Sequence changes in a nanobody directed at an Lrp/AsnC family regulator

The starting design was a 124-residue nanobody (VHH) modeled against an Lrp/AsnC family transcriptional regulator from the Terrabacteria group. It sat on a patch of helices and loops, which it met with CDR2, CDR3 and part of its framework. All structures and effects on binding were computed, and none was tested experimentally.

Target sequence: MIQLDETDQAILLELQKDCRQTYADIAHKVGLSAATVHARVKNLERRSIIQGYSARVNAAALGLSTLAFIQVRLENNSNCMLVAPNFIQFPEVEECHSIAGDVDVMLKVRTPNPHALEMLLYRVKQVPGVVRTNTLVTLSTAFEHQPLEPTQNA

Starting design: EVQLLESGGGEVQPGGSLRLSCAASGFTISKYIMSWYRQAPGKQREWVSIITPAGRIGYAESVKGRFTISRDNAKNTLYLQMSSLRAEDTAVYYCARKDIDTDDSGKITLYTYWGQGTLVTVKP

Folding the sequences together gives this model.
Amino acid sequence: MIQLDETDQAILLELQKDCRQTYADIAHKVGLSAATVHARVKNLERRSIIQGYSARVNAAALGLSTLAFIQVRLENNSNCMLVAPNFIQFPEVEECHSIAGDVDVMLKVRTPNPHALEMLLYRVKQVPGVVRTNTLVTLSTAFEHQPLEPTQNA
Amino acid sequence: EVQLLESGGGEVQPGGSLRLSCAASGFTISKYIMSWYRQAPGKQREWVSIITPAGRIGYAESVKGRFTISRDNAKNTLYLQMSSLRAEDTAVYYCARKDIDTDDSGKITLYTYWGQGTLVTVKP
């Protein structure tokens, strides 16, 4: 059972806002010593509550201006747990989710342009077990990657 | 002569940790999609984790936050670090190399090389 006290939750919130701030900066904001923050962060890393650190990159600056969501329906006899992981082979696929409902998998994808998206769709449809796809091309993104706030009694 | 040899399984108490190893021979693991699967008694084999040559990593929801896949290219070895183990993690764990082949018509064929498995038992 994983339990987080209010101190851990406050540290996690600060790290999600800016993981490059110093432990002294975080300590000042949460009312602790830097040594205590350091120990807490190491503990959260050991418990895999902090799963890593990475930069966020502007996709348009990388030439990846098309964002879309591809809904995938699999054959009724397909094992979704065996098929869905194979979408990792496509570098355009940023996220792959099993979903409940009329379709089985949701892919978040980024491509340079709509033609590249069309080419990706041809490849996705060739994966064994895929019956049909439905693609939702985004027009704009209001926000992404907002910090995760703990629920009360989390 | 692709060979995958798992080791590191055993009995552990709930909340404990184990590190599984998969020694690969006959190929360079960093050039292939590598994966861990598991099969509990009486159940179908299920995906646990996957790593691509480019270093993209995925986890099944049931193990996310508790298991970590990695590889050591110098030792040609795939690892699964398992922590916070639960009774439902009891299974035979298999190392797998996943091959993806595209024929001349553009059809994708998926093939998997399996190891023999290593048993993990989490005692109640």
């Amino acid at each position: 059972m994983i339990q987080l006290d209010e101190t851990d939750q406050a540290i996690l919130l600060e790290l999600q806002k800016d993981c490059r701030q110093t432990y002294a900066d975080i300590a000042h904001k949460v009312g602790l010593s830097a040594a205590t923050v350091h120990a807490r962060v190491k503990n959260l890393e050991r418990r895999s509550i902090i799963q890593g650190y990475s930069a966020r990159v502007n996709a348009a600056a990388l030439g990846l201006s098309t964002l879309a969501f591809i809904q995938v329906r699999l054959e009724n006899n397909s094992n979704c747990m065996l098929v869905a992981p194979n979408f990792i082979q496509f570098p355009e696929v940023e996220e792959c989710h099993s979903i409940a409902g009329d379709v089985d998998v949701m892919l978040k994808v980024r491509t340079p342009n709509p033609h590249a998206l069309e080419m990706l769709l041809y490849r996705v449809k060739q994966v064994p077990g895929v019956v049909r796809t439905n693609t939702l091309v985004t027009l704009s993104t209001a926000f992404e990657h907002q910090p995760l706030e703990p629920t009360q009694n989390a | 002569e692709v060979q995958l040899l798992e080791s590191g399984g055993g009995e552990v108490q709930p909340g404990g940790s184990l590190r599984l190893s998969c020694a690969a021979s006959g190929f360079t693991i960093s050039k292939y999609i590598m994966s861990w699967y598991r099969q509990a008694p009486g159940k179908q084999r299920e995906w646990v984790s996957i790593i691509t040559p480019a270093g993209r990593i995925g986890y099944a929801e049931s193990v996310k936050g508790r298991f970590t896949i990695s590889r050591d290219n110098a030792k040609n070895t795939l690892y699964l670090q398992m922590s916070s183990l639960r009774a439902e993690d009891t299974a035979v764990y298999y190392c797998a190399r996943k091959d993806i082949d595209t024929d001349d018509s553009g059809k994708i064929t998926l093939y998997t090389y399996w190891g023999q498995g290593t048993l993990v038992t989490v005692k109640p």

With each chain numbered sequentially, binder Arg56 in CDR2 hydrogen-bonded to the backbone of target Ile88, Phe90 and Val93, while binder Ile50 and Thr52 rested against target Ile88. In CDR3, Ile100 met target Gln89, Ile108 met target Gln126 and Pro128, and Leu110 met target Asn86 and Pro128. Framework residues Tyr37 and Trp47 lay against target Leu82 and Pro85, respectively.

When G106H/L110R was introduced into the starting design, predicted binding declined sharply. Binder Gly106 had grazed target Gln126, and Leu110 had covered target Asn86 and Pro128. The candidate could not be placed reliably. A charged side chain may have suited the proline surface poorly, but neither change was tested alone.

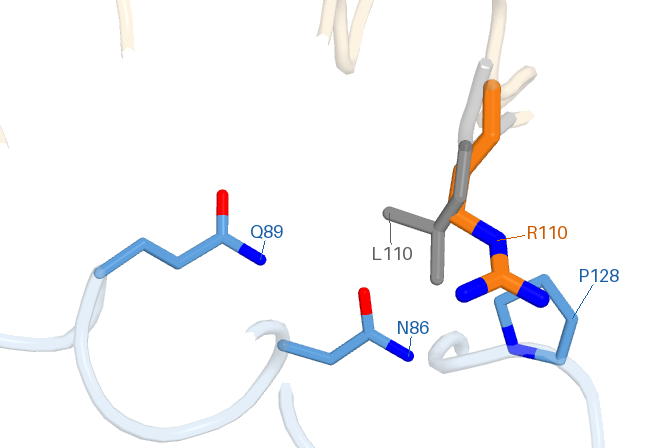
L110R is shown near target Asn86, Gln89 and Pro128, with the old side chain gray, the new one orange and target residues blue. Each close-up shows one of several predicted models, with close polar atoms joined by dashes; a bond that most other predictions lack is treated as absent in the text.

With G58F/L110N, computed binding went far down, and again no dependable pose emerged. Phenylalanine added bulk where binder Gly58 had just reached target Ile88, and asparagine made position 110 polar. Either crowding or lost hydrophobic contact could have been responsible.

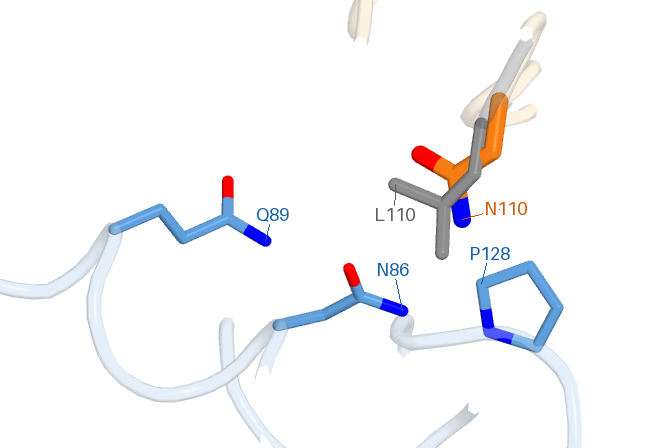
L110N is laid onto the earlier design's pose, beside target Asn86, Gln89 and Pro128.

In the K98Y candidate, the binder's predicted hold on the target was stronger, making it the incumbent, or best design so far. Binder Lys98 had only brushed target Asn86, whereas the tyrosine lay against target Pro85, a favorable kind of pairing for an aromatic ring. Binder Ile33 also gained contact with target Gln89, and binder Tyr37 moved from target Leu82 to Met81, hydrogen-bonding to its backbone. Binder Trp47 and Arg56 lost their packing against target Pro85 and Pro91, so the gain may have reflected a broader adjustment.

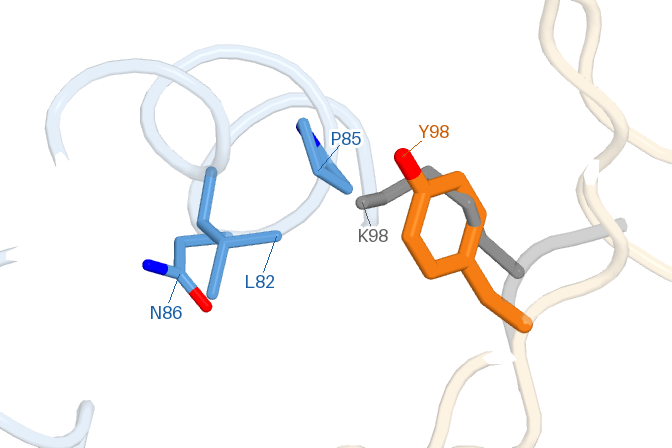
K98Y is shown with target Leu82, Pro85 and Asn86.

On the next prediction, I29F/L110I made binding stronger, and both changes were kept. Binder position 29 had no stable target contact before or after. Leu110 had been lying against target Pro85 and Asn86, and the branched, still hydrophobic isoleucine met Asn86 and Pro128. Binder Trp47 returned from target Ala84 to Pro85, binder Arg56 regained target Pro91, and binder Tyr37 left target Met81. Neither change could be credited separately.

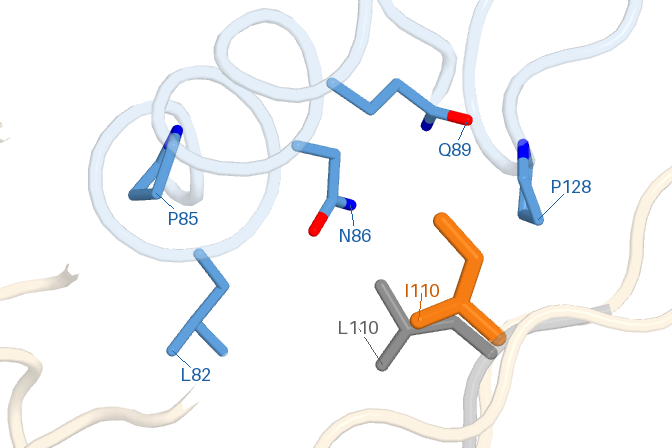
L110I is shown with target Leu82, Pro85, Asn86, Gln89 and Pro128.

In terms of predicted binding, K107T was a step backward from the incumbent. Lysine and threonine at this CDR3 position both only skimmed target Gln126, so the contacts did not explain the loss.

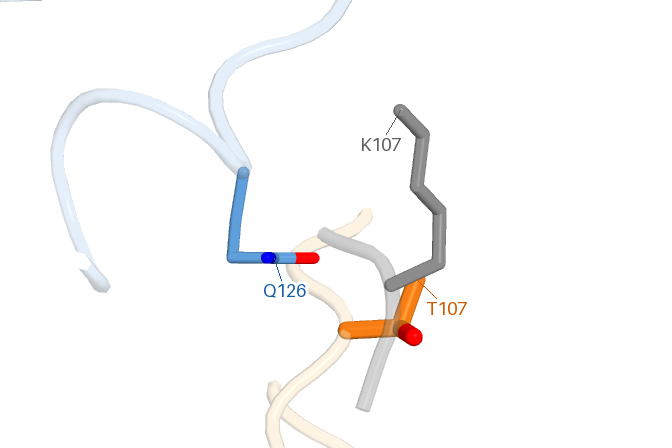
K107T is shown with target Gln126.

When R56I/I110V was introduced into the incumbent, modeled binding declined steeply, leaving no reliable pose. An isoleucine side chain cannot donate the hydrogen bonds that binder Arg56 had made to the target backbone, and valine shortened the side chain facing target Asn86 and Pro128. Either loss could have contributed.

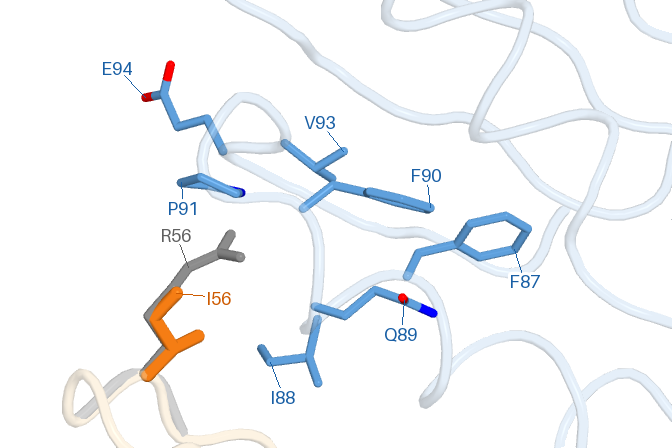
R56I is laid onto the earlier design's pose, with target Phe87, Ile88, Gln89, Phe90, Pro91, Val93 and Glu94.

Predicted binding also went far down with G106A/I108D, and the candidate's placement was uncertain. Binder Ile108 had rested against target Gln126, with Gly106 marginally in contact. Aspartate put a charge at a packing position, while alanine may have restricted a loop shape that glycine allowed.

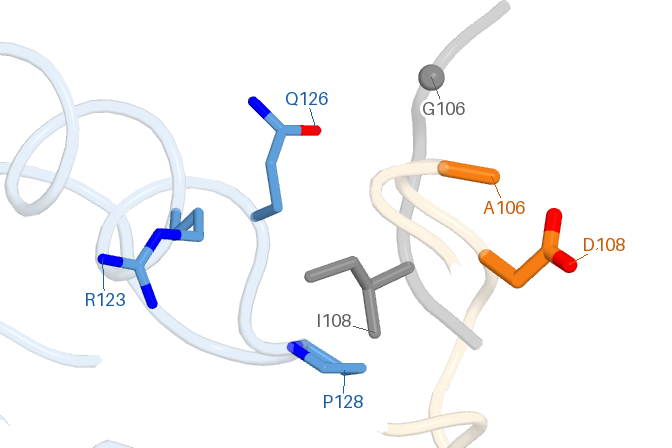
G106A/I108D is shown with target Arg123, Gln126 and Pro128.

In the D101I/Y111S candidate, the binder's modeled hold was stronger, and it became the incumbent. Neither CDR3 position made persistent contact with the target before or after. An effect on loop conformation was possible, but the contacts offered no explanation.

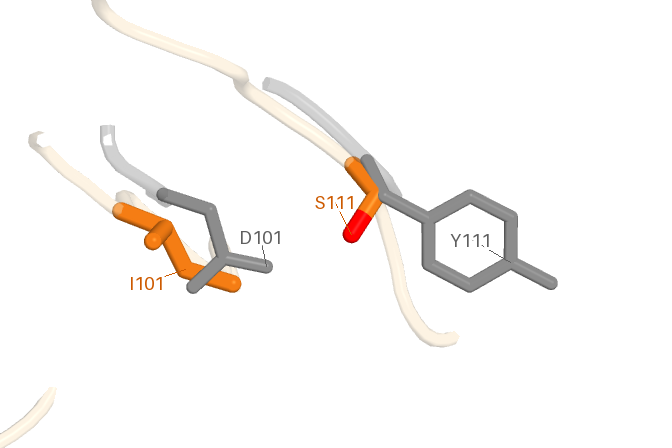
D101I/Y111S is shown, with no target residue close enough to be drawn.

I33V was predicted to make binding weaker. Binder Ile33 in CDR1 had leaned on target Gln89, and valine, one carbon smaller, made no lasting contact. The extra reach of isoleucine appeared to matter.

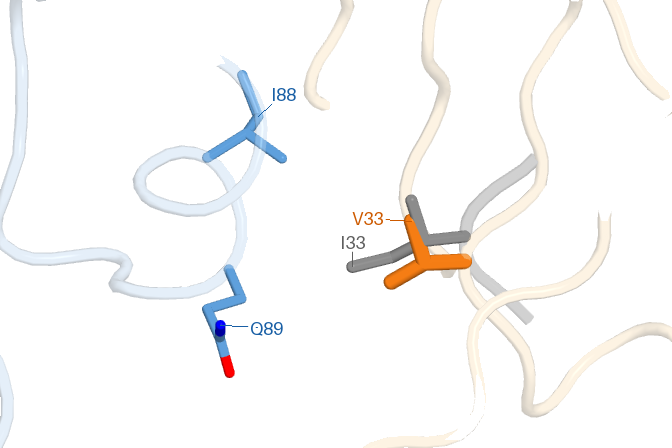
I33V is shown with target Ile88 and Gln89.

For computed binding, Y98T was a step back from the incumbent. Binder Tyr98 by then touched target Pro85 and Asn86 only lightly, and threonine kept just the marginal contact with Asn86. It may have been too short to engage this helix usefully.

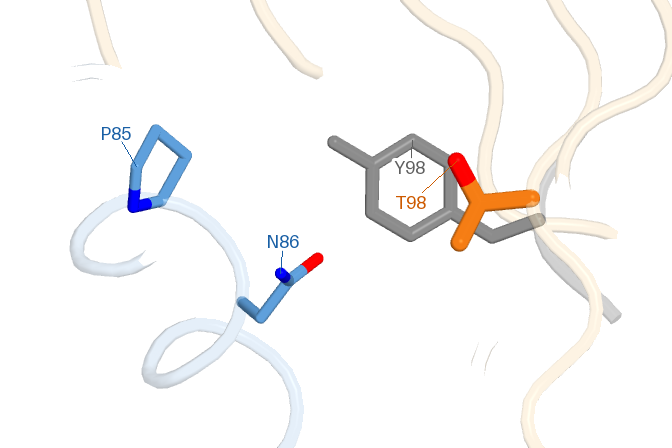
Y98T is shown with target Pro85 and Asn86.

When R56I was introduced alone, predicted binding declined sharply and no trustworthy pose remained. Binder Arg56 had hydrogen-bonded to the backbone of target Ile88, Phe90 and Val93 while lying against Ile88 and Pro91. Its guanidinium group probably suited the carbonyls exposed where the target helix gave way to a loop. This change alone could account for the earlier loss with R56I/I110V.

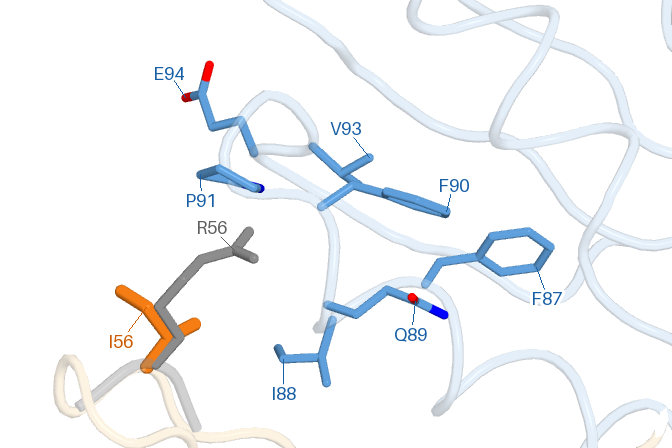
R56I is overlaid on the earlier design's pose, near target Phe87, Ile88, Gln89, Phe90, Pro91, Val93 and Glu94.

With Y98K/T112N, expected binding went up, and both changes were carried forward. The restored binder Lys98 now hydrogen-bonded to target Asn86, replacing the tyrosine's light contacts, while position 112 had no stable target contact in either form. Lysine had only brushed Asn86 in the starting design, so its value probably depended on the surrounding sequence, possibly including Asn112.

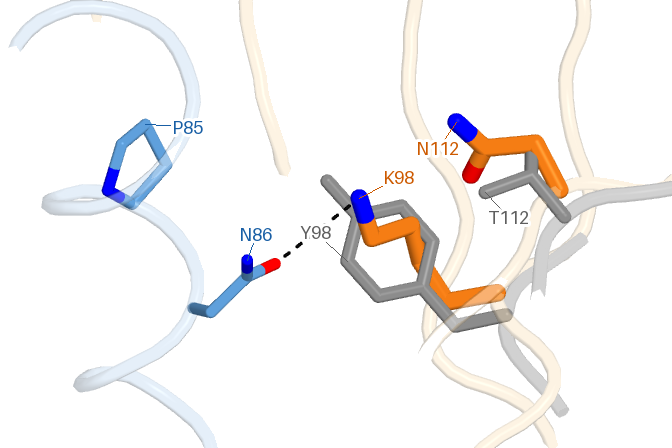
Y98K/T112N is shown with target Pro85 and Asn86.

In the K98L/I110L candidate, the predicted hold was much weaker. Leucine at binder position 98 could not hydrogen-bond to target Asn86 and scarcely reached it, whereas Leu110 retained the contacts with target Asn86 and Pro128. The lost bond was the more visible explanation, although the change in shape at 110 could also have counted.

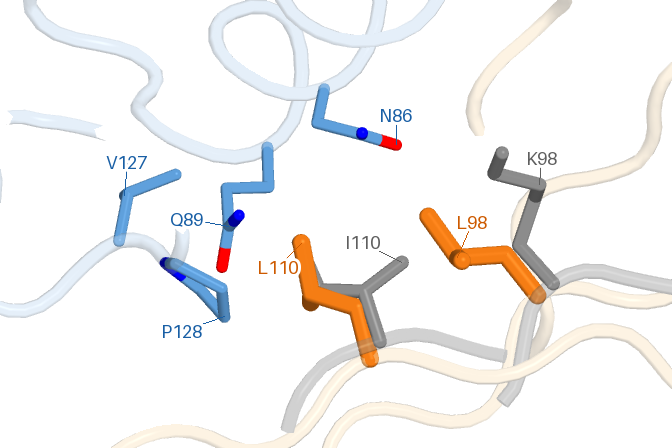
K98L/I110L is shown with target Asn86, Gln89, Val127 and Pro128.

As modeled, T28D/I57T left binding about the same, and the incumbent was retained. Binder position 28 made no consistent target contact, and both isoleucine and threonine at 57 merely grazed target Ile88, suggesting that these positions were peripheral.

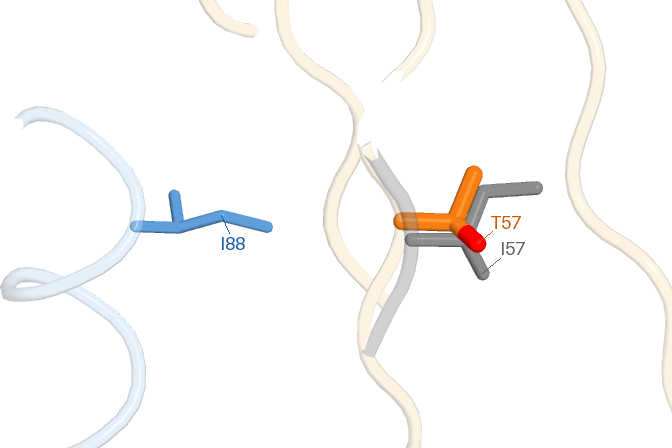
I57T is shown with target Ile88.

In terms of predicted binding, I108Y/I110L was a step backward. Binder Tyr108 kept the main-chain hydrogen bond and packing with target Gln126, but exchanged target Pro128 for Phe90 and Val127. Binder Leu110 met the same residues as isoleucine had. The contacts did not settle which change caused the decline.

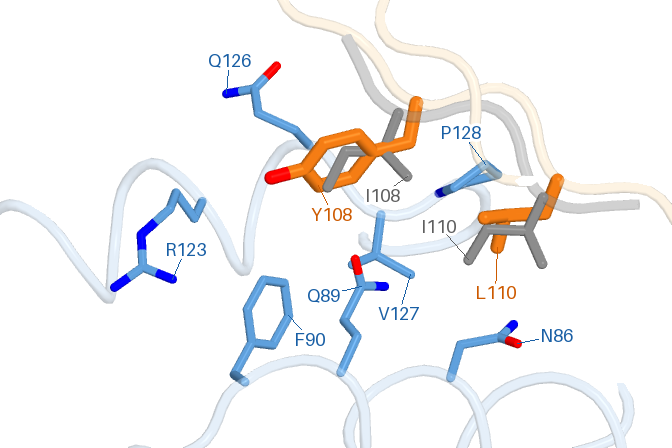
I108Y/I110L is shown with target Asn86, Gln89, Phe90, Arg123, Gln126, Val127 and Pro128.

The best design overall carried I29F/D101I/L110I/Y111S/T112N, with position 98 back at its original lysine. It was predicted to bind far better than the start, and its interface was modeled with confidence.

Final design: EVQLLESGGGEVQPGGSLRLSCAASGFTFSKYIMSWYRQAPGKQREWVSIITPAGRIGYAESVKGRFTISRDNAKNTLYLQMSSLRAEDTAVYYCARKDIITDDSGKITISNYWGQGTLVTVKP

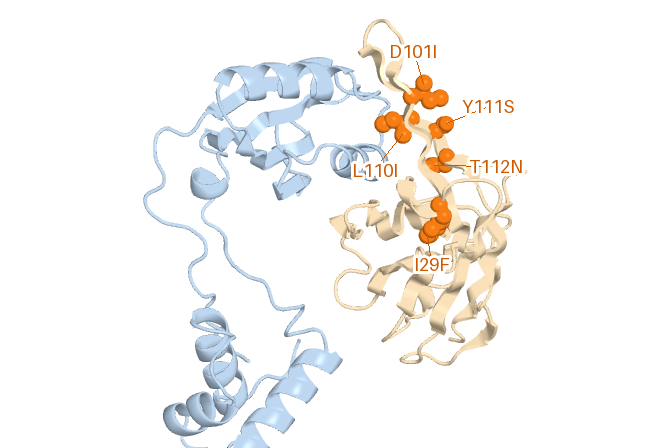
The whole final complex is shown with the target pale blue, the binder pale orange and side chains that differ from the start as orange spheres.

Taken together, the predictions favored a binder with arginine at 56 to hydrogen-bond to the backbone of target Ile88, Phe90 and Val93. Around it, binder Trp47, Ile50 and Thr52 covered the helical surface at target Pro85 and Ile88, and binder Ile33 and Ile100 met target Gln89. The favored CDR3 placed isoleucines at 108 and 110 against target Pro128, with backbone hydrogen bonds from binder Ser105 and Ile108 to target Tyr122 and Gln126. Position 98 did best with a side chain able to engage the target helix, in the final setting a lysine bonded to target Asn86.

The predictions argued against replacing binder Arg56 with isoleucine, shortening Ile33, or placing threonine at 98 or 107. On the less direct evidence of paired changes, they also disfavored charged or polar residues at 110, aspartate or tyrosine at 108, leucine at 98, and added side chains at Gly58 or Gly106.